Designing a nanobody against an MmcQ/YjbR family protein

How does a binder grip a surface where large aromatic rings sit among charged and polar groups? Rings offer broad faces to cover, but covering a polar neighbor without giving it a partner costs energy. This site, on an MmcQ/YjbR family DNA-binding protein from Galliscardovia ingluviei, mixes Phe22, Trp26, Trp35 and Trp78 on strands with a loop carrying His72, Met73 and Asn74.

The target sequence: MDFIALAKQIAQELPAAEIYPFADRWDAARVREKWFALFTEHQGNAIINLKADPADAKLLCETYEGITPGYHMNKKHWISVYAHKDVNDQLLRELIIDSYLNVVASLPKAMQPVHPERFARESSSPQSVL

The starting nanobody: DVQLVESGGGLVQPGGSLRLSCAASGRTVSDYNMGWFRQAPGKEREFVVAILADGYTIDAVSLEGRFTISRDNAKNTVYLQINSLRPEDTAVYYCASNDEDSDMPLLQVDGVDYWGQGTLVTVSS

Structure prediction before any mutation:
């Protein structure tokens, strides 16, 4: 499965997540109308834009060659993830789930499709069945 | 204080063209994301087109390229050129901008920090 297809599959599997075409060559993933991922291409390179806390975003961009500040996004809160040997499938999954949970945590509690702290523990646990 | 003032709305015939203007004060249009949204009667406000601070433009896929944004830095003004007007384009059109640290991009209503008052475009049926 290619890089962007895997990213979209991970995003689509998240509770109440929806992917739709937003603009020419841009798809967006949303939960309760709020974006947690954007998918685009530039010069043939797939780009996955994700939310991250500013401190995490800074650290990720410094640590991984395949991660940069958000492509055409607010660079304080968004990162871009590219297909790169230092970004394996597990890291990609964790980044997408973290972005989703950042957005879910910002929703009114009645609108949250999952309990974000519980979902985070169960998703990152080696014993998790989620 | 950031203020955005739209003008140029009015009654137009189907197939016609119209140019809307957004005069900005309190910020330089070339240094910030600027965009246009619209709200048709009985509908929610929706994204139309944006020009980002770096000059990159994005337009909603549903509008089929009929909407073009541009800016005139000398007049500190942003324009919306609407071509091939259709009755479904009838709406109040809003100029919009956001700050660089906004949580969401200027491509959604939630990403907008500053709205104009709107200008009405009516396309005869």
């Amino acid at each position: 499965m290619d890089f962007i297809a895997l990213a979209k599959q991970i995003a689509q599997e998240l509770p109440a997540a929806e992917i739709y075409p937003f603009a020419d060559r841009w798809d967006a993933a949303r939960v309760r109308e709020k974006w947690f991922a954007l998918f685009t291409e530039h010069q043939g390179n797939a780009i996955i834009n994700l939310k991250a806390d500013p401190a995490d975003a800074k650290l990720l961009c410094e640590t991984y060659e395949g991660i940069t500040p958000g492509y055409h996004m607010n660079k304080k809160h968004w990162i871009s993830v590219y297909a790169h040997k230092d970004v394996n499938d597990q890291l990609l999954r964790e980044l997408i789930i973290d972005s989703y949970l950042n957005v879910v945590a910002s929703l009114p509690k009645a609108m949250q499709p999952v309990h974000p702290e519980r979902f985070a523990r169960e998703s990152s646990s080696p014993q998790s069945v989620l | 204080d950031v203020q955005l003032v739209e003008s140029g709305g009015g009654l137009v015939q189907p197939g016609g063209s119209l140019r809307l203007s957004c005069a900005a004060s309190g910020r330089t249009v070339s240094d910030y994301n600027m965009g246009w949204f619209r709200q048709a009667p009985g509908k929610e406000r929706e994204f139309v087109v944006a020009i980002l601070a770096d000059g990159y433009t994005i337009d909603a896929v549903s509008l089929e390229g009929r909407f073009t944004i541009s800016r005139d830095n000398a007049k500190n003004t942003v324009y919306l050129q609407i071509n091939s007007l259709r009755p479904e384009d009838t709406a109040v059109y809003y100029c919009a901008s956001n700050d660089e640290d906004s949580d969401m991009p200027l491509l959604q209503v939630d990403g907008v920090d500053y709205w104009g008052q709107g200008t009405l475009v009516t396309v005869s049926s």

Residues are numbered sequentially along each chain, without an antibody numbering scheme. Every structure and binding effect here comes from computation, not measurement.

At the start, the nanobody's CDR2 loop meets the target's Trp26 and His72, its framework touches Phe22, and its CDR3 loop reaches Lys34, Trp35, Lys51, Met73, Asn74 and Trp78. All changes are made in the nanobody.

Is L52Y with N98V predicted to bind the target more weakly than the starting design, or more strongly? More weakly, most likely. In CDR2, Tyr52 rests against the target's His72 as leucine did and adds a hydrogen bond to its backbone. In CDR3, Val98 gives up a faint contact with the target's Asn74, and nearby Asp101 loses a backbone hydrogen bond to the target's His77. A new hydrogen bond does not guarantee a net gain.

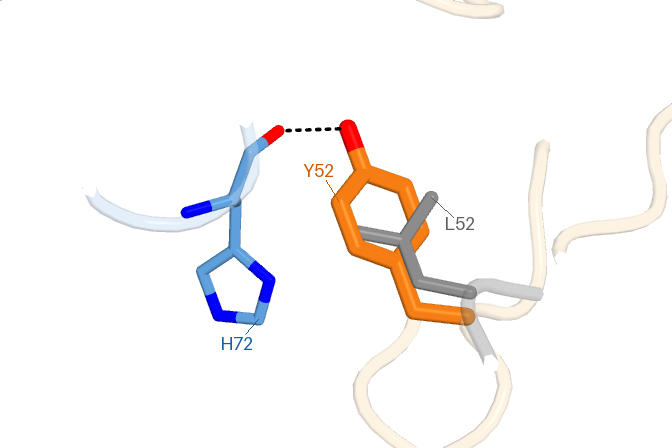
L52Y beside the target's His72, with the old side chain gray, the new one orange and target residues blue. In every panel, a dashed line is a polar contact in that particular model; the discussion ignores those that don't recur across predictions.

Are Y56R and M104F expected to make the nanobody stick better? No, predicted binding is far worse, and no reliable pose emerges. Tyr56 lay against the target's Trp26 and His72 and hydrogen-bonded to Trp26, while Met104 leaned on the target's Lys51. Flexible, charged arginine may be a poor substitute for a ring, though the bulkier Phe104 could also be responsible.

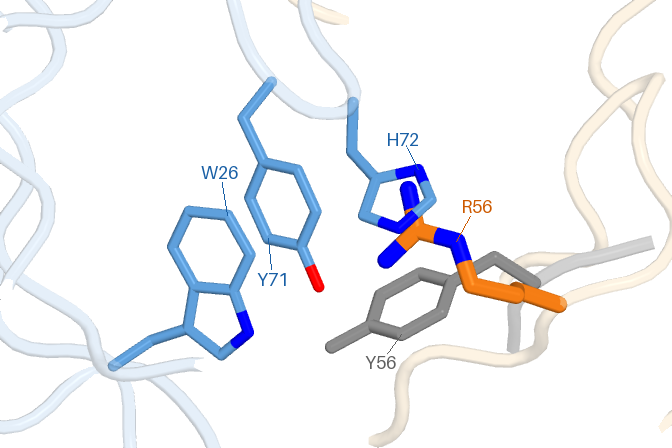
Y56R laid onto the earlier pose, with the target's Trp26, Tyr71 and His72.

Where does D54L with S102N land relative to the best design so far? Far below it in the prediction, without a trustworthy pose. Leucine cannot make Asp54's hydrogen bond to the target's His72. Ser102 bonded to the target's Asn74 through backbone, which asparagine could in principle preserve.

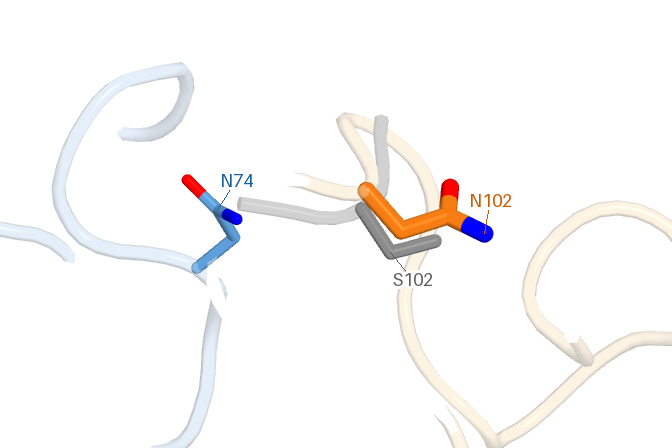
S102N near the target's Asn74.

Is D99S with D110T an upgrade or a downgrade? A predicted downgrade. Asp110 in CDR3 formed a salt bridge with the target's Lys34, whereas neutral Thr110 only grazes Glu33. Ser99 drops a marginal contact with the target's Asn74, and the framework lets go of Phe22. Losing the charge pair is a plausible cause, though not an isolated one.

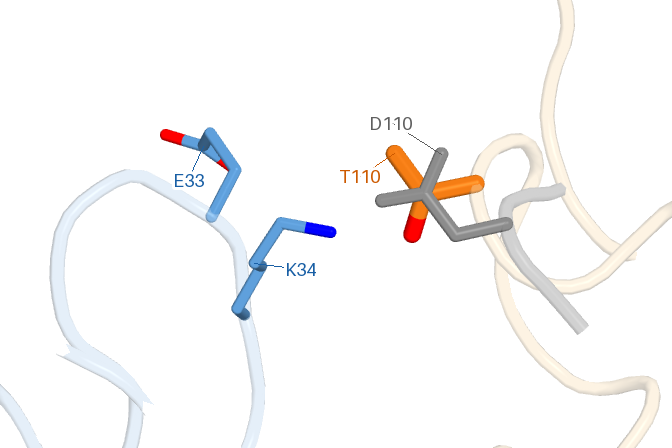
D110T with the target's Glu33 and Lys34.

Does L52H with Y56L at least match the best design so far? No, it is predicted to fall far short, with no dependable placement. Both original residues covered the target's His72. Histidine makes position 52 more polar, and Leu56 has neither the flat ring nor the hydroxyl that tyrosine offered the target's Trp26.

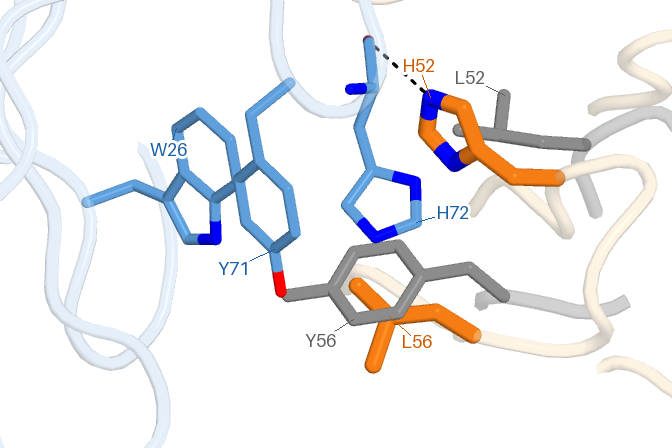
Y56L and L52H with the target's Trp26, Tyr71 and His72.

Would D54S with S102P be expected to bind more weakly or more strongly? Much more weakly, most likely, and the model settles on no pose. Ser54 may be too short to reach the target's His72. Proline lacks a backbone NH and stiffens the loop, which could disturb position 102's bond to the target's Asn74.

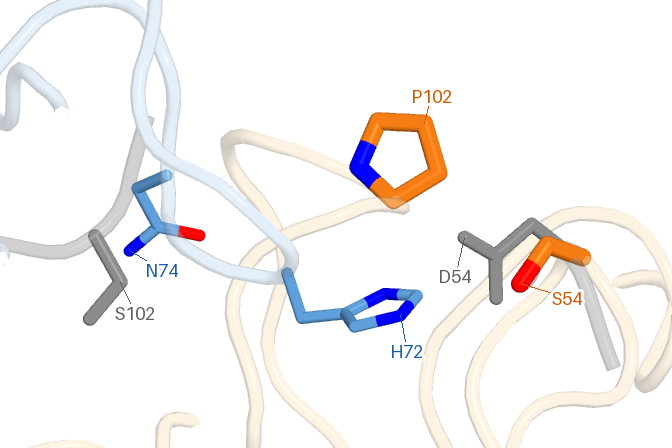
S102P and D54S laid onto the earlier pose, with the target's His72 and Asn74.

Do D54E and Q108L improve predicted binding? No, computed binding is far worse. Glu54 keeps the hydrogen bond to the target's His72 and also presses against it. In CDR3, Leu108 stays on the target's Trp35 but loses glutamine's bond to the Glu33 backbone. These small differences hardly explain so large a drop.

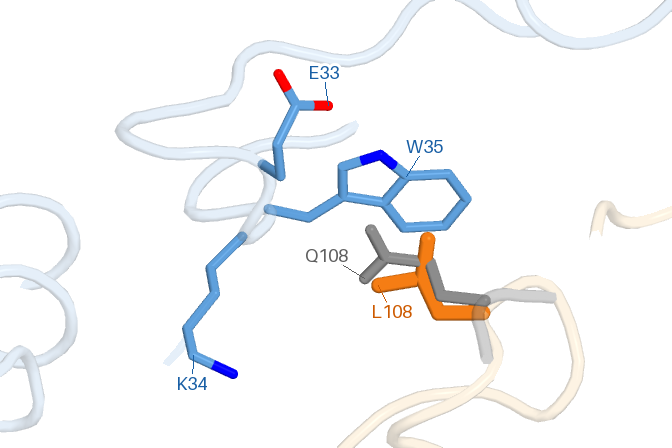
Q108L with the target's Glu33, Lys34 and Trp35.

Where does D54S with M104L land? Far below the best design so far in the model, which finds no convincing pose. The changes touch Asp54's bond to the target's His72 and Met104's contacts with Lys51 and Asn74. Every design that replaces Asp54 has fared badly, which casts suspicion on that position.

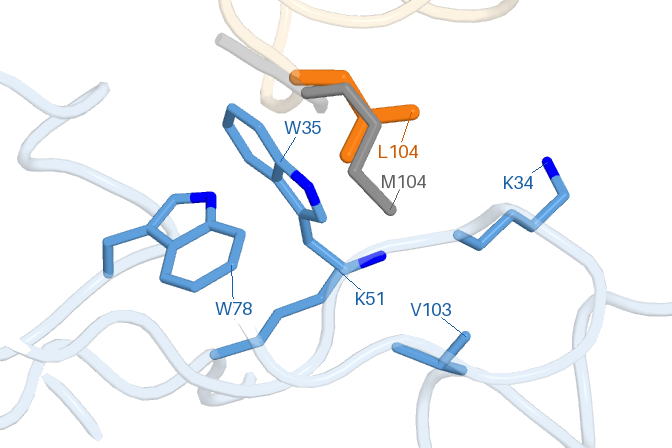
M104L with the target's Lys34, Trp35, Lys51, Trp78 and Val103.

Is M104L with P105E an upgrade or a downgrade? A predicted upgrade, and both changes carry forward. Leu104 leaves the target's Lys51 to nestle against Trp26, His72 and Met73, with a backbone-to-backbone hydrogen bond to His72. Glu105 keeps only Trp35 of proline's partners, giving up Met73 and Trp78. The nanobody's Val61 loses its backbone bond to the target's Phe22, while its Asp59 gains one to Asp24, despite their like charges. Removing proline may free CDR3 to put leucine in a more hydrophobic spot, and the result suggests that Asp54's loss drove the previous drop.

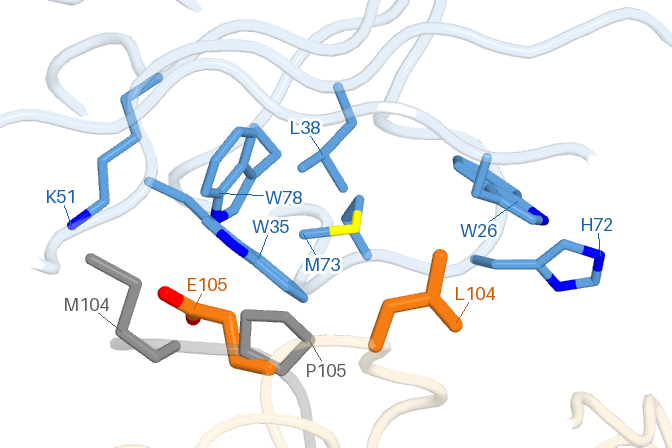
M104L and P105E, with the old binder laid onto the new pose, among target residues including Trp26, Trp35, His72 and Met73.

Does I58V with Q108L at least equal the best design so far? Yes, it is predicted to surpass it, and both changes stay. The smaller Val58 in CDR2 eases away from the target's Ala23 and Trp26, and the nanobody's Asp59 no longer crowds the like-charged Asp24. Leu108 again trades the bond to the target's Glu33 for purely nonpolar contact with Trp35. Either effect could help, and the earlier drop with Q108L may reflect D54E or the older pose.

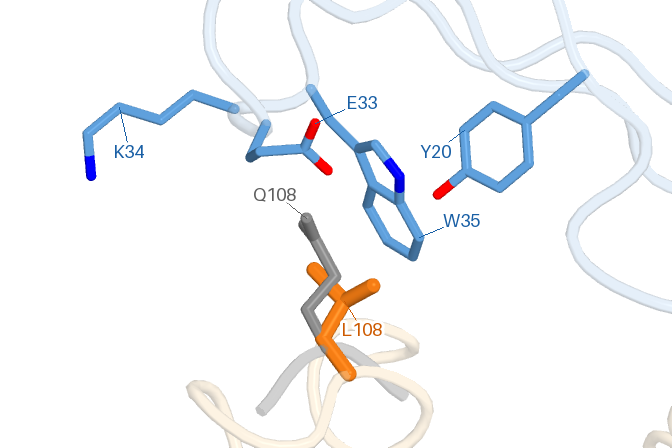
Q108L with the target's Tyr20, Glu33, Lys34 and Trp35.

Is Y56F with L108E predicted to bind more weakly or more strongly? Far more weakly, most likely. Phe56 touches the target's Trp26 and His72 but has no hydroxyl to bond with Trp26. Glu108 gains a bond to the target's Trp35 backbone, yet sets a charge against that ring and near Glu33. The nanobody's Asp59 also loses its backbone bond to Asp24.

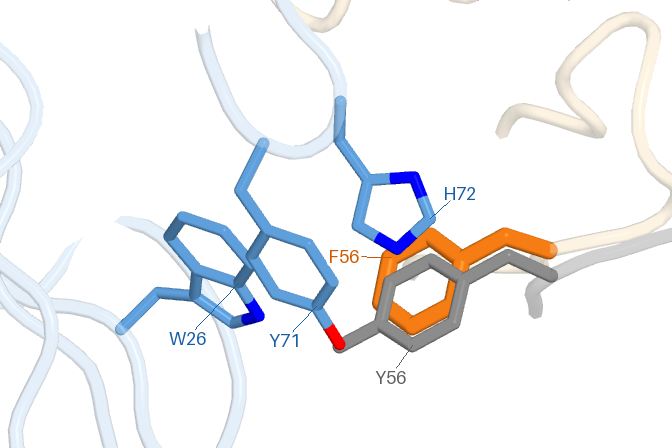
Y56F with the target's Trp26, Tyr71 and His72.

Are S102K and D103H expected to make the nanobody stick better? Yes, modelled binding improves, and both are kept. Asp103 touched only the target's Met73, while His103 lies against His72 as well. Lys102 has no lasting contact where serine brushed those two residues, and Glu105 leaves the target's Trp35. The added ring may help, as may making an acidic CDR3 less negative.

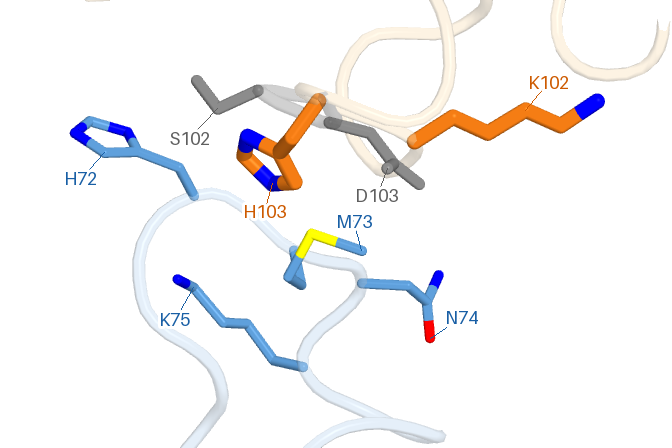
D103H and S102K with the target's His72, Met73, Asn74 and Lys75.

Where does H103G with L106I land? On par in the prediction, so the best design so far stands. Gly103 only skims the target's His72 and Met73, and neither leucine nor isoleucine at 106 holds a steady contact. The histidine ring thus looks dispensable, and the previous gain may owe more to removing aspartate or adding lysine.

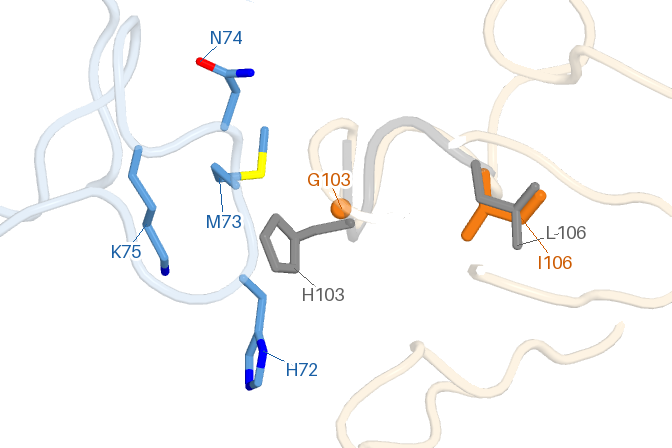
H103G and L106I with the target's His72, Met73, Asn74 and Lys75.

Is Y56G with D59N an upgrade or a downgrade? A large computed downgrade. Asn59 preserves the backbone bond to the target's Asp24, but Gly56 surrenders all of tyrosine's contacts with Trp26 and His72. The missing ring is the likelier cause, and a renewed bond from the nanobody's Asp54 to His72 does not compensate.

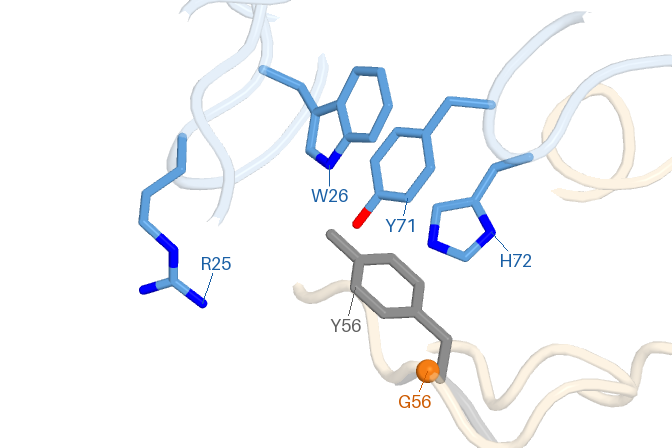
Y56G with the target's Arg25, Trp26, Tyr71 and His72.

Does D54L with L108Y at least match the best design so far? No, it falls far short in the model, which cannot place it reliably. Tyrosine may be too large for Leu108's spot on the target's Trp35. Asp54 now only brushes the target's His72, so if its loss matters, it may be through the shape of CDR2.

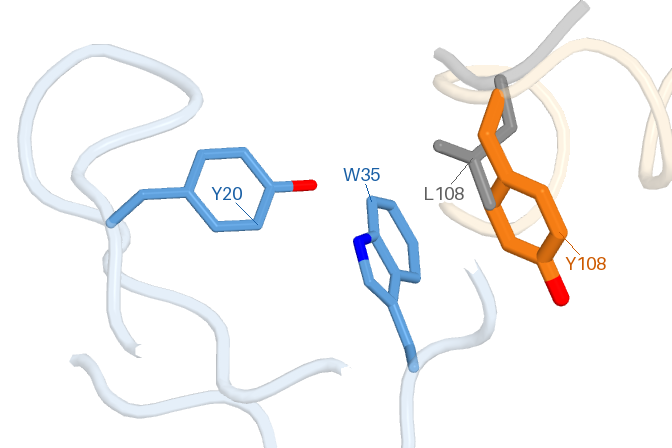
L108Y with the target's Tyr20 and Trp35.

Would Y56W with L108T be expected to bind more weakly or more strongly? More weakly, the prediction says. Trp56 still covers the target's Trp26 and His72 but lacks tyrosine's hydrogen bond, and Thr108 offers Trp35 a smaller, more polar surface. The nanobody's Leu52 slips off His72, its Asp59 loses the bond to Asp24, and its Glu44 nears the like-charged Glu33. New CDR3 contacts with the target's Asn74 and Trp35 apparently cannot offset this.

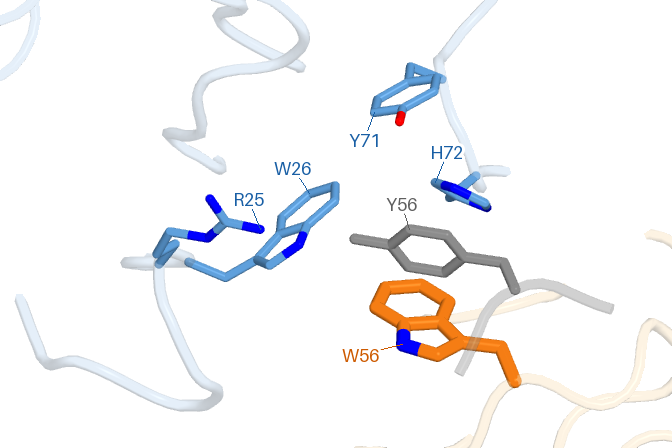
Y56W with the target's Arg25, Trp26, Tyr71 and His72.

Do L104S and L108Q improve modelled binding? No, expected binding is far worse. Ser104 merely grazes the target's Met73 and Asn74, losing leucine's fit against Trp26, His72 and Met73 and its backbone bond. The nanobody's His103 comes away too. Gln108 keeps contact with the target's Trp35 and adds a hydrogen bond to it, so position 104 is the likelier source of the loss.

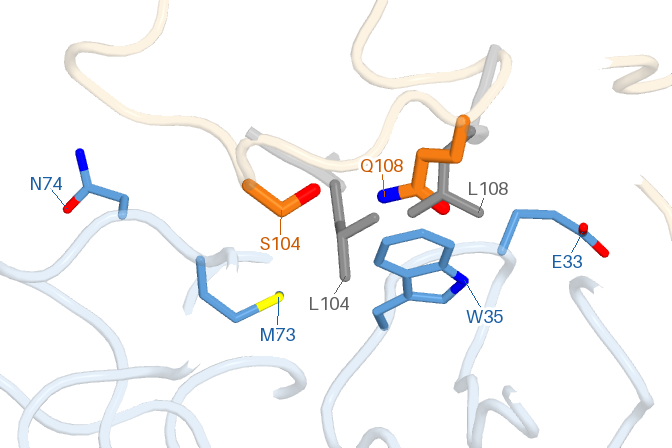
L104S and L108Q, with the old binder laid onto the new pose, beside the target's Glu33, Trp35, Met73 and Asn74.

The best design overall carries I58V, S102K, D103H, M104L, P105E and Q108L. It is predicted to bind far better than the start, with a confidently modelled interface.

Its sequence: DVQLVESGGGLVQPGGSLRLSCAASGRTVSDYNMGWFRQAPGKEREFVVAILADGYTVDAVSLEGRFTISRDNAKNTVYLQINSLRPEDTAVYYCASNDEDKHLELLLVDGVDYWGQGTLVTVSS

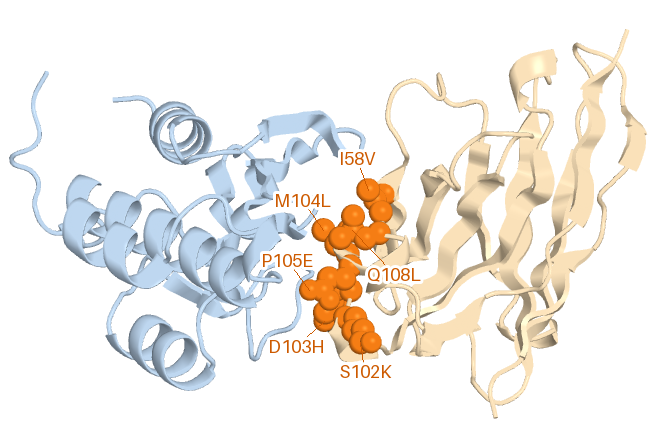
The final complex, with the target pale blue, the nanobody pale orange and side chains that differ from the start as orange spheres.

What does this target want from a binder? The predictions favor covering its Trp26, His72 and Met73 with a hydroxyl-bearing ring at nanobody position 56 and leucine at 104, supported by Leu52. They favor a moderately sized nonpolar side chain at 108 against the target's Trp35, and an acid at 110 to pair with Lys34. Around this core, the nanobody's Val61 meets the target's Pro21 and Ala23, Leu107 meets Phe22, and Glu105 hydrogen-bonds to Trp78, while backbone bonds link Asp59 to Asp24 and Asp101 to Asn74. Positions 103 and 106 appear more forgiving.

The predictions argue against replacing the nanobody's Tyr56 or Asp54, making position 104 small and polar, putting a charge or a bulky ring at 108, and bringing acids close to the target's Asp24 or Glu33. Because the changes come in pairs, each of these preferences is an inference.